# Side-chain edits in an antibody Fv against a Streptomycetaceae carrier domain

The starting design was an antibody Fv modelled against a largely helical face of a carrier domain-containing protein from Streptomycetaceae.

Target sequence: MFVPYLSDLLEKSYKVPAPIDPDKSFQELEVDSLSLAELGAHLEDELDVTIDEEELTPATTVTALAGLLEARGAVLTA

Starting design: VH: QVQLQQSGPRLVRPSQTLSLTCAISGDSITNSDLYWSWIRQSPSRGLEWLGRTHYDGSWSNEYAVSVKSRITVNPDTSRNQFTLQLNSVTPEDTALYYCARGQIKSFSLLFDYWGQGTLVTVSS VL: QSALTQPASVSGSPGQSITISCTGTSSDVGRLVGVTWYQQHPDKAPKVLLYYKNKRASGVSSRFSGSKSGNTASLTISGLQAEDQADYHCSSLISNYQYVFGGGTKLTVL

All structures and binding changes came from a model's prediction of each interface, not from measurement. Numbering runs sequentially along each chain rather than by an antibody scheme. Binder residues are marked heavy or light, and all others belong to the target.

Heavy Phe107, in CDR-H3, lay over target Ala37, Gly40 and Ala41 and reached Glu44, Ile51, Glu53 and Leu56. Beside it, heavy Ser106 hydrogen-bonded to Glu53. Heavy Tyr35, heavy Arg52, heavy Ile104 and light Leu93 surrounded target Leu34. Light Arg31 engaged His42 and Asp45, light Val33 rested against Ala41 and Asp45, and light Tyr52 and light Tyr97 hydrogen-bonded to Glu44 and Ser35, respectively. This design was the first reference, the running best from which each candidate was made and against which it was judged.

## Light G30N/Y52F

Light G30N/Y52F left predicted affinity about the same, and the reference stood. Neither residue at light position 30 held a steady target contact. Light Phe52 lost the tyrosine's hydrogen bond to Glu44 but lay against both Glu44 and Ala41, suggesting that the hydroxyl was dispensable in this setting.

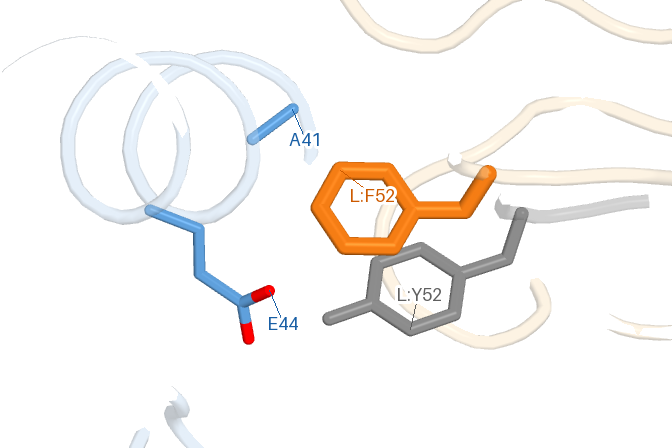
Light Y52F beside target Ala41 and Glu44, with the old side chain gray, the new one orange and target residues blue. In every panel, a dashed line is a polar contact in that particular model; the description keeps to bonds found in a majority of the models.

## Light R31A/L93Y

The calculation showed no clear preference for light R31A/L93Y, which was not kept. Light Ala31 gave up the arginine's salt bridge to Asp45 and hydrogen bond to His42. Light Tyr93 retained Leu34 and also reached Glu38, while heavy Leu109 closed against Leu34. The added packing may have offset the lost polar contacts.

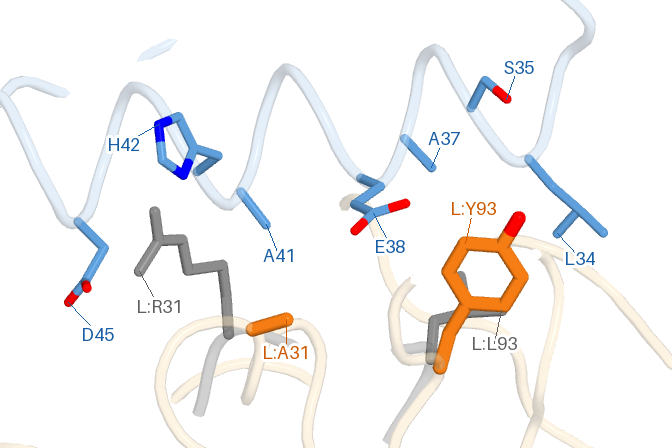
Light R31A/L93Y near target Leu34, Glu38, His42 and Asp45.

## Heavy Y35R/L109V

Heavy Y35R/L109V was predicted to bind worse. In the reference, heavy Tyr35 had pressed against Leu34 and heavy Leu109 had grazed it. The candidate could not be placed reliably, so its contacts were unknown. A new charge and a shorter side chain may both have suited that hydrophobic spot poorly.

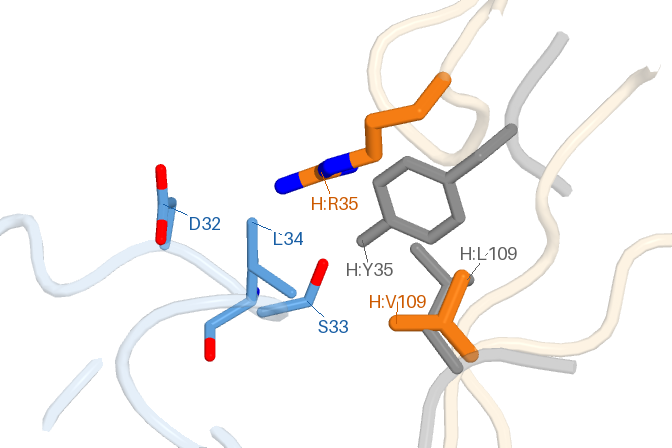
Heavy Y35R/L109V near target Asp32, Ser33 and Leu34.

## Light R31Y

Light R31Y brought a predicted loss. The arginine's bonds to His42 and Asp45 disappeared, and the tyrosine only brushed Ser13. Light Val33 traded Asp45 for Glu38, and light Ser95 gained a backbone hydrogen bond to Glu38. The ring apparently found no useful seat where the arginine had been.

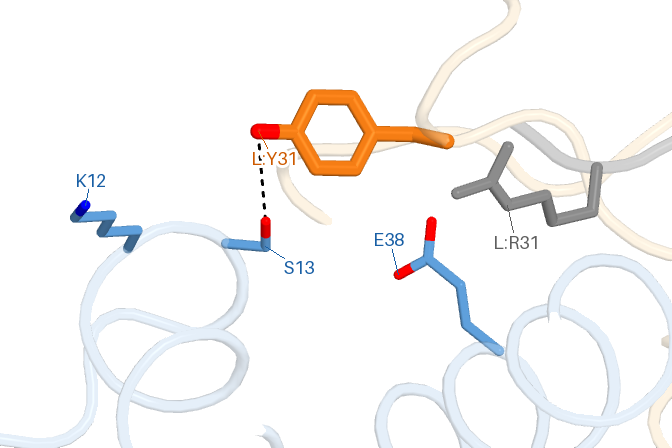
Light R31Y near target Lys12, Ser13 and Glu38, with the old binder laid onto the new pose.

## Heavy Y35F/F107M

Predicted affinity was lower for heavy Y35F/F107M. The edits removed a hydroxyl near Leu34 and replaced the ring over Ala37, Gly40 and Ala41 with a flexible chain. No dependable binding geometry emerged. Methionine plausibly covered that patch less well, although the two edits were not separated.

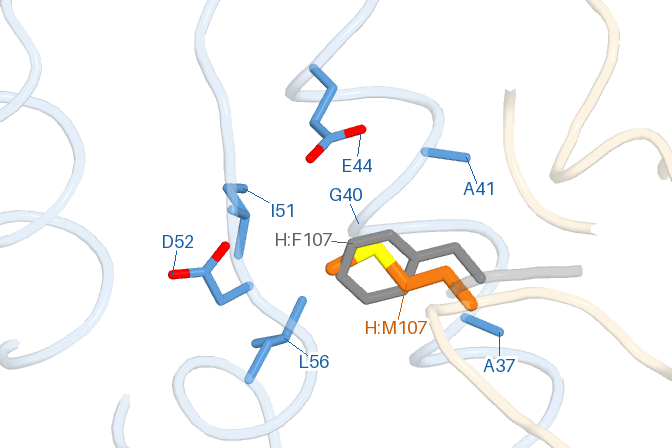
Heavy F107M with target Ala37, Gly40, Ala41, Glu44 and Ile51.

## Light Y97K

Light Y97K was predicted to bind better and became the reference. The tyrosine in CDR-L3 had hydrogen-bonded to Ser35, whereas the lysine formed a salt bridge with Asp32. Pairing a long, positive side chain with this acidic loop residue probably drove the gain. Elsewhere, heavy Leu109 settled against Leu34 and light Tyr52 against Ala41, while heavy Ser106 kept only its backbone hydrogen bond to Glu53.

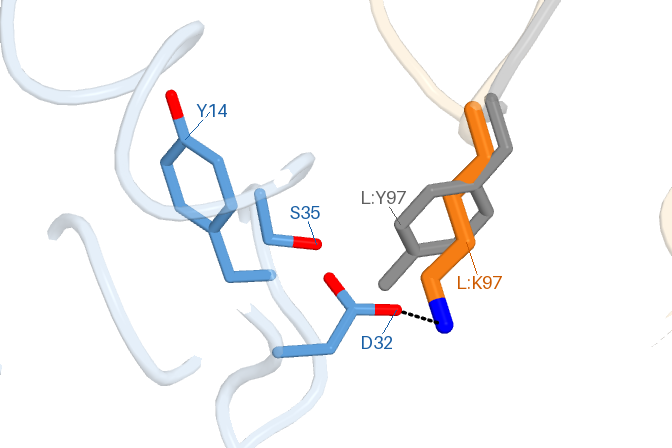
Light Y97K near target Tyr14, Asp32 and Ser35.

## Heavy S106Y/F107S

Heavy S106Y/F107S was expected to be a far weaker binder. Heavy Ser106 had held Glu53 through its backbone, and heavy Phe107 had spanned the surface from Ala37 to Leu56. The model found no convincing arrangement for the candidate. An aromatic ring one position earlier apparently could not stand in for the one removed.

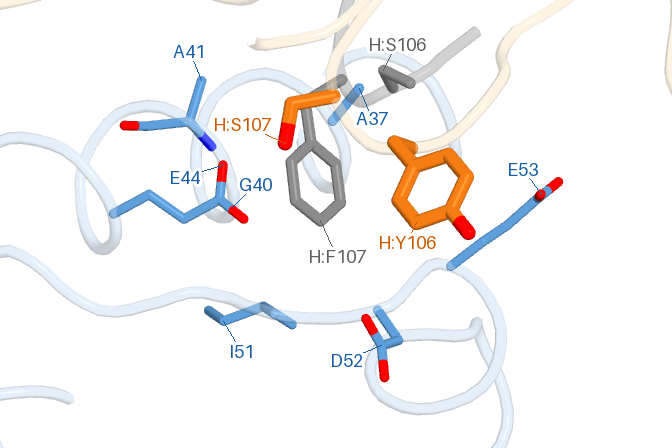
Heavy S106Y/F107S with target Ala37, Gly40, Ile51 and Glu53.

## Heavy I104Y/F107N

The calculation strongly disfavored heavy I104Y/F107N. Heavy Ile104 had fitted against Ser33, Leu34 and Ala37, next to the patch covered by heavy Phe107. With the new complex too uncertain to read, crowding by the tyrosine and loss of nonpolar surface at the asparagine both remained possible causes.

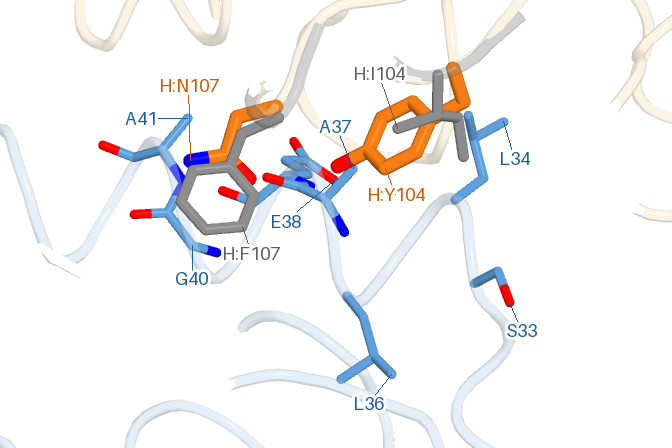
Heavy I104Y/F107N laid onto the earlier design's pose, near target Ser33, Leu34, Ala37 and Gly40.

## Heavy F107H

Heavy F107H was predicted to bind about as well as the reference, which stayed in place. Histidine still covered Ala37, Gly40 and Ala41. It no longer reached Leu56, but hydrogen-bonded to Glu44, to the backbone of Ile51 and, through its own backbone, to Glu53. Light Arg31 lost its salt bridge to Asp45. A flat ring seemed to suit these small helix residues, with polar bonds perhaps making up for reduced packing.

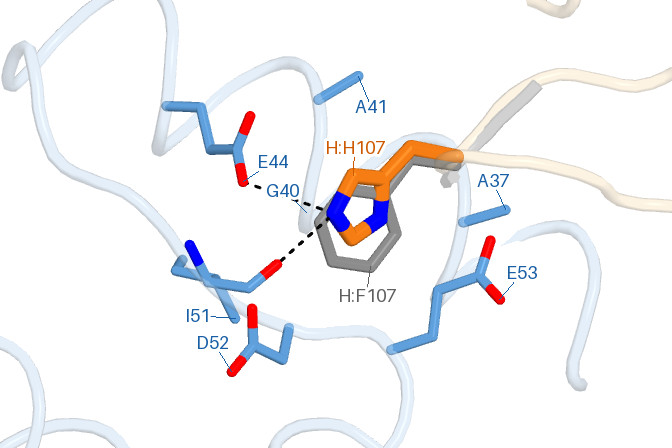
Heavy F107H with target Ala37, Gly40, Ala41, Glu44, Ile51 and Glu53.

## Heavy F107T

Heavy F107T on its own caused a large predicted loss. The broad contact made by phenylalanine gave way to a complex that could not be modelled with confidence. Short, branched threonine probably could neither cover the helix at Gly40 nor reach Ile51. Since histidine had been tolerated, shape looked a likelier problem than polarity alone.

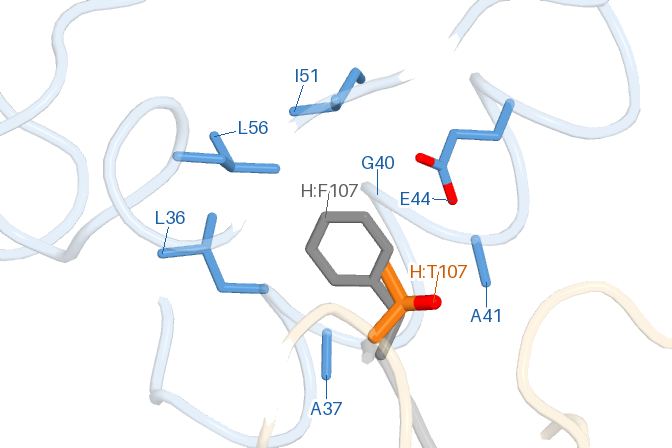
Heavy F107T with target Ala37, Gly40, Ala41, Ile51 and Leu56.

## Light R31P/I94A

Predicted affinity was higher for light R31P/I94A, and both edits were carried forward. In the reference, light Arg31 had formed salt bridges with Asp45 and Glu46. Proline instead nestled against Ala41, His42 and Asp45. Light Ile94 had only skimmed Glu38, and alanine made no consistent contact. Compact packing or a change in loop shape may have outweighed the lost charge pairs, but neither edit could be credited alone.

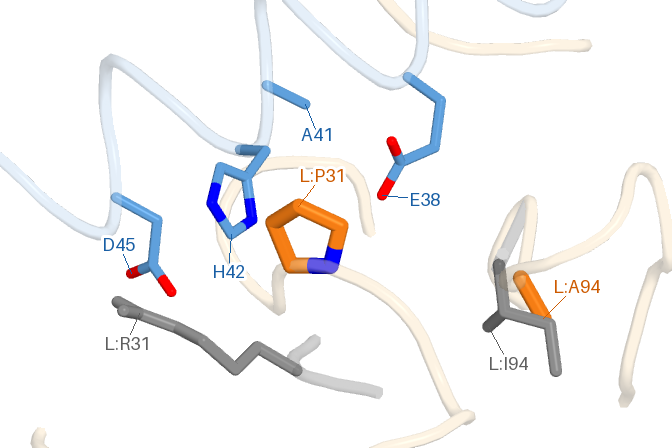
Light R31P/I94A near target Glu38, Ala41, His42 and Asp45, with the old binder laid onto the new pose.

## Heavy L109D

Heavy L109D was predicted to bind far worse. The leucine in CDR-H3 had formed part of the wall around Leu34, and the candidate yielded no trustworthy placement. Aspartate would have to shed water to sit beside a hydrocarbon side chain on an already acidic target, a likely reason for the loss.

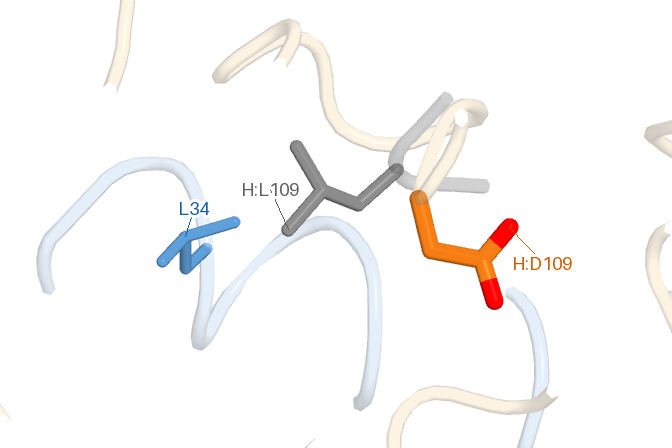
Heavy L109D beside target Leu34, with the variant laid onto the earlier design's pose.

## Light P31R/V33S

Light P31R/V33S gave a predicted gain and became the reference. Like the proline, the restored light Arg31 touched Ala41 and His42, but it also hydrogen-bonded to His42 and formed a salt bridge, this time with Glu38. Where valine had simply leaned on Ala41 and Asp45, light Ser33 touched Ala41 and Glu44 and hydrogen-bonded to Asp45 through both side chain and backbone. Light Leu32 added a backbone bond to Asp45, and light Leu93 reached Ala37. The edits may have cooperated, with the small serine letting CDR-L1 hold Asp45 while the arginine served another acid.

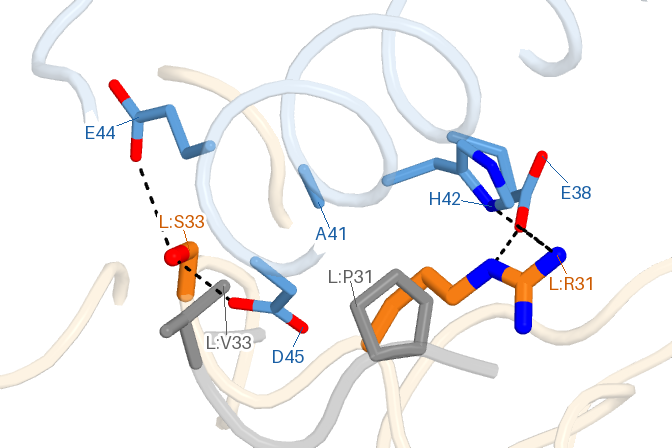
Light P31R/V33S with target Glu38, Ala41, His42, Glu44 and Asp45.

## Light S33R/L93I

Light S33R/L93I was strongly disfavored by the calculation. Light Arg33 made salt bridges with Glu38 and Asp45 and hydrogen bonds to His42 and the Ala41 backbone. However, light Arg31 lost its packing against Glu38 and His42, and light Leu32 lost its bond to Asp45. Light Ile93 kept Leu34 but not Ala37 or Glu38. The contacts did not readily explain so large a loss, though the new arginine may have displaced well-seated neighbors.

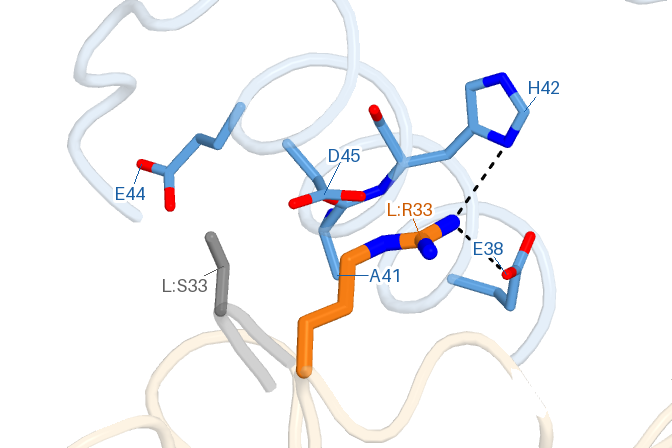
Light S33R with target Glu38, Ala41, His42 and Asp45.

## Heavy F107V/light K53Q

Predicted affinity was far lower for heavy F107V/light K53Q. Heavy Val107 retained only Gly40 and Ala41 from the phenylalanine's footprint. In CDR-L2, light Lys53 had formed a salt bridge with Glu44, and neutral glutamine found no lasting partner. Either loss could have mattered, and the first echoed the result with similarly shaped threonine.

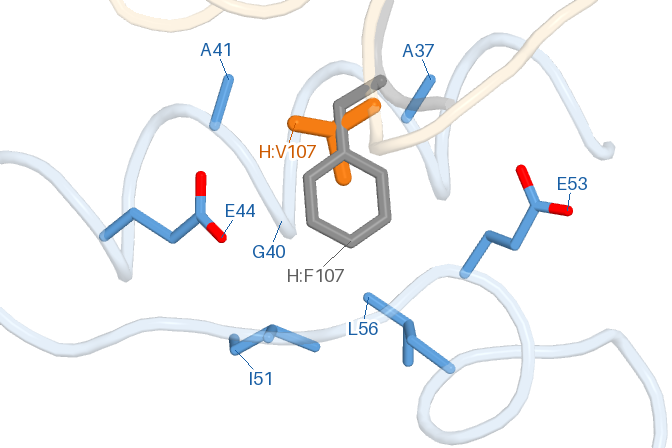
Heavy F107V with target Ala37, Gly40, Ala41, Ile51 and Leu56.

## Heavy I104L/light Y52I

Heavy I104L/light Y52I was expected to be a much weaker binder. Heavy Leu104 kept Ser33 and Leu34 and added Ala37, which light Leu93 no longer touched. Light Tyr52 had lain against Glu44 and hydrogen-bonded to it and to the Ile51 backbone, whereas isoleucine made no stable contact. The light-chain edit therefore looked the likelier cause, although it was not tested alone.

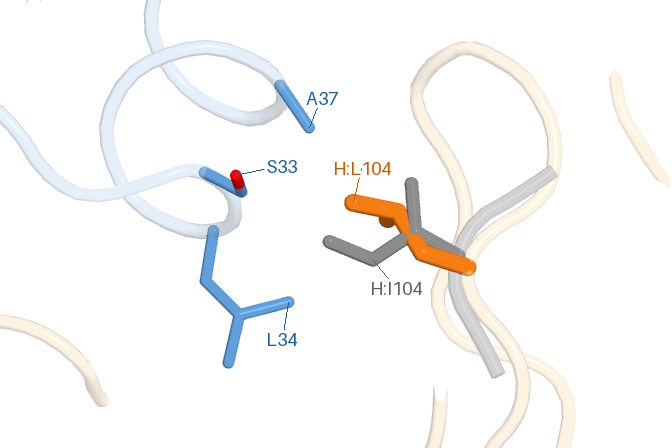
Heavy I104L with target Ser33, Leu34 and Ala37.

## Heavy F107Y/light S33N

A predicted loss followed heavy F107Y/light S33N. Heavy Tyr107 preserved most of the ring's packing, apart from Glu53, and added hydrogen bonds to the backbones of Ile51 and Asp52. Light Asn33 still touched Asp45 but lost the serine's hydrogen bonds to it, along with the contacts at Ala41 and Glu44. Those losses may have dominated, though a cost from the added hydroxyl could not be excluded.

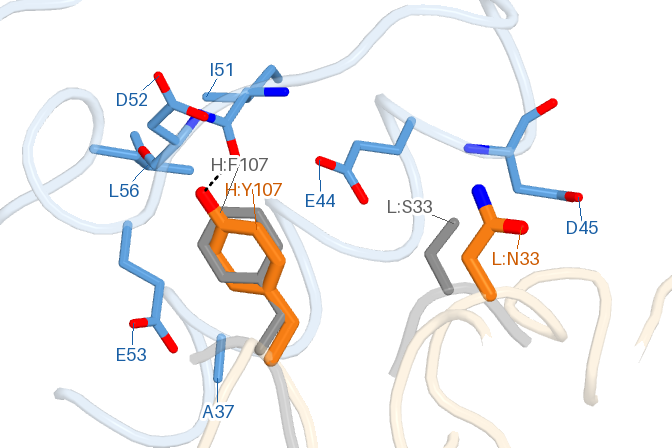
Heavy F107Y/light S33N with target Glu44, Asp45, Ile51 and Asp52.

## The final design: light V33S/I94A/Y97K

The best design overall was the reference established by light P31R/V33S, and it was predicted to bind far better than the start. Its net edits were light V33S/I94A/Y97K, since light position 31 had returned to arginine. The heavy chain was unchanged.

Final design: VH: QVQLQQSGPRLVRPSQTLSLTCAISGDSITNSDLYWSWIRQSPSRGLEWLGRTHYDGSWSNEYAVSVKSRITVNPDTSRNQFTLQLNSVTPEDTALYYCARGQIKSFSLLFDYWGQGTLVTVSS VL: QSALTQPASVSGSPGQSITISCTGTSSDVGRLSGVTWYQQHPDKAPKVLLYYKNKRASGVSSRFSGSKSGNTASLTISGLQAEDQADYHCSSLASNKQYVFGGGTKLTVL

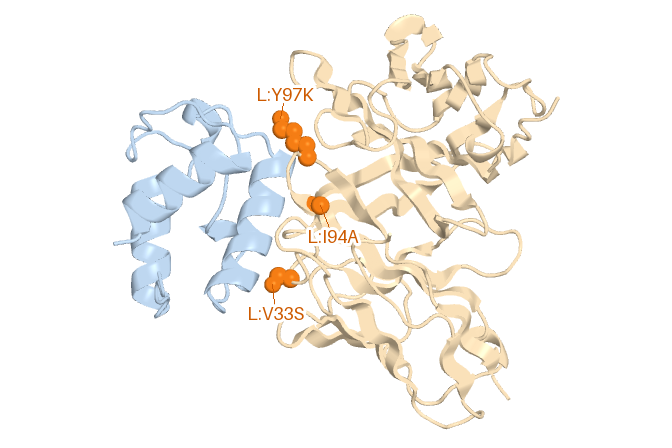
The final complex, with the target pale blue, the binder pale orange and side chains that differ from the start as orange spheres.

## What this target wants from a binder

The predictions favored a flat ring at heavy position 107, laid over target Ala37, Gly40 and Ala41. Phenylalanine and histidine served about equally, while every candidate without a ring there was disfavored. They also favored a close enclosure for Leu34, built from heavy Tyr35, heavy Arg52, heavy Ile104, heavy Leu109 and light Leu93.

Around this core, the calculation preferred positive charges and hydrogen-bond donors matched to the target's acids: light Lys97 for Asp32, light Arg31 for Glu38, light Tyr52 and light Lys53 for Glu44, and heavy Ser106 for Glu53. Asp45 was held by the small, polar light Ser33, the backbone of light Leu32 and a salt bridge from framework light Lys68.

The clearest things to avoid were a short side chain at heavy 107, an acid at heavy 109 and tyrosine at light 31. Paired edits also argued, less directly, against larger residues at light 33 and against losing the ring at light 52. Extra salt bridges or hydrogen bonds did not ensure a predicted gain when established contacts were lost alongside them.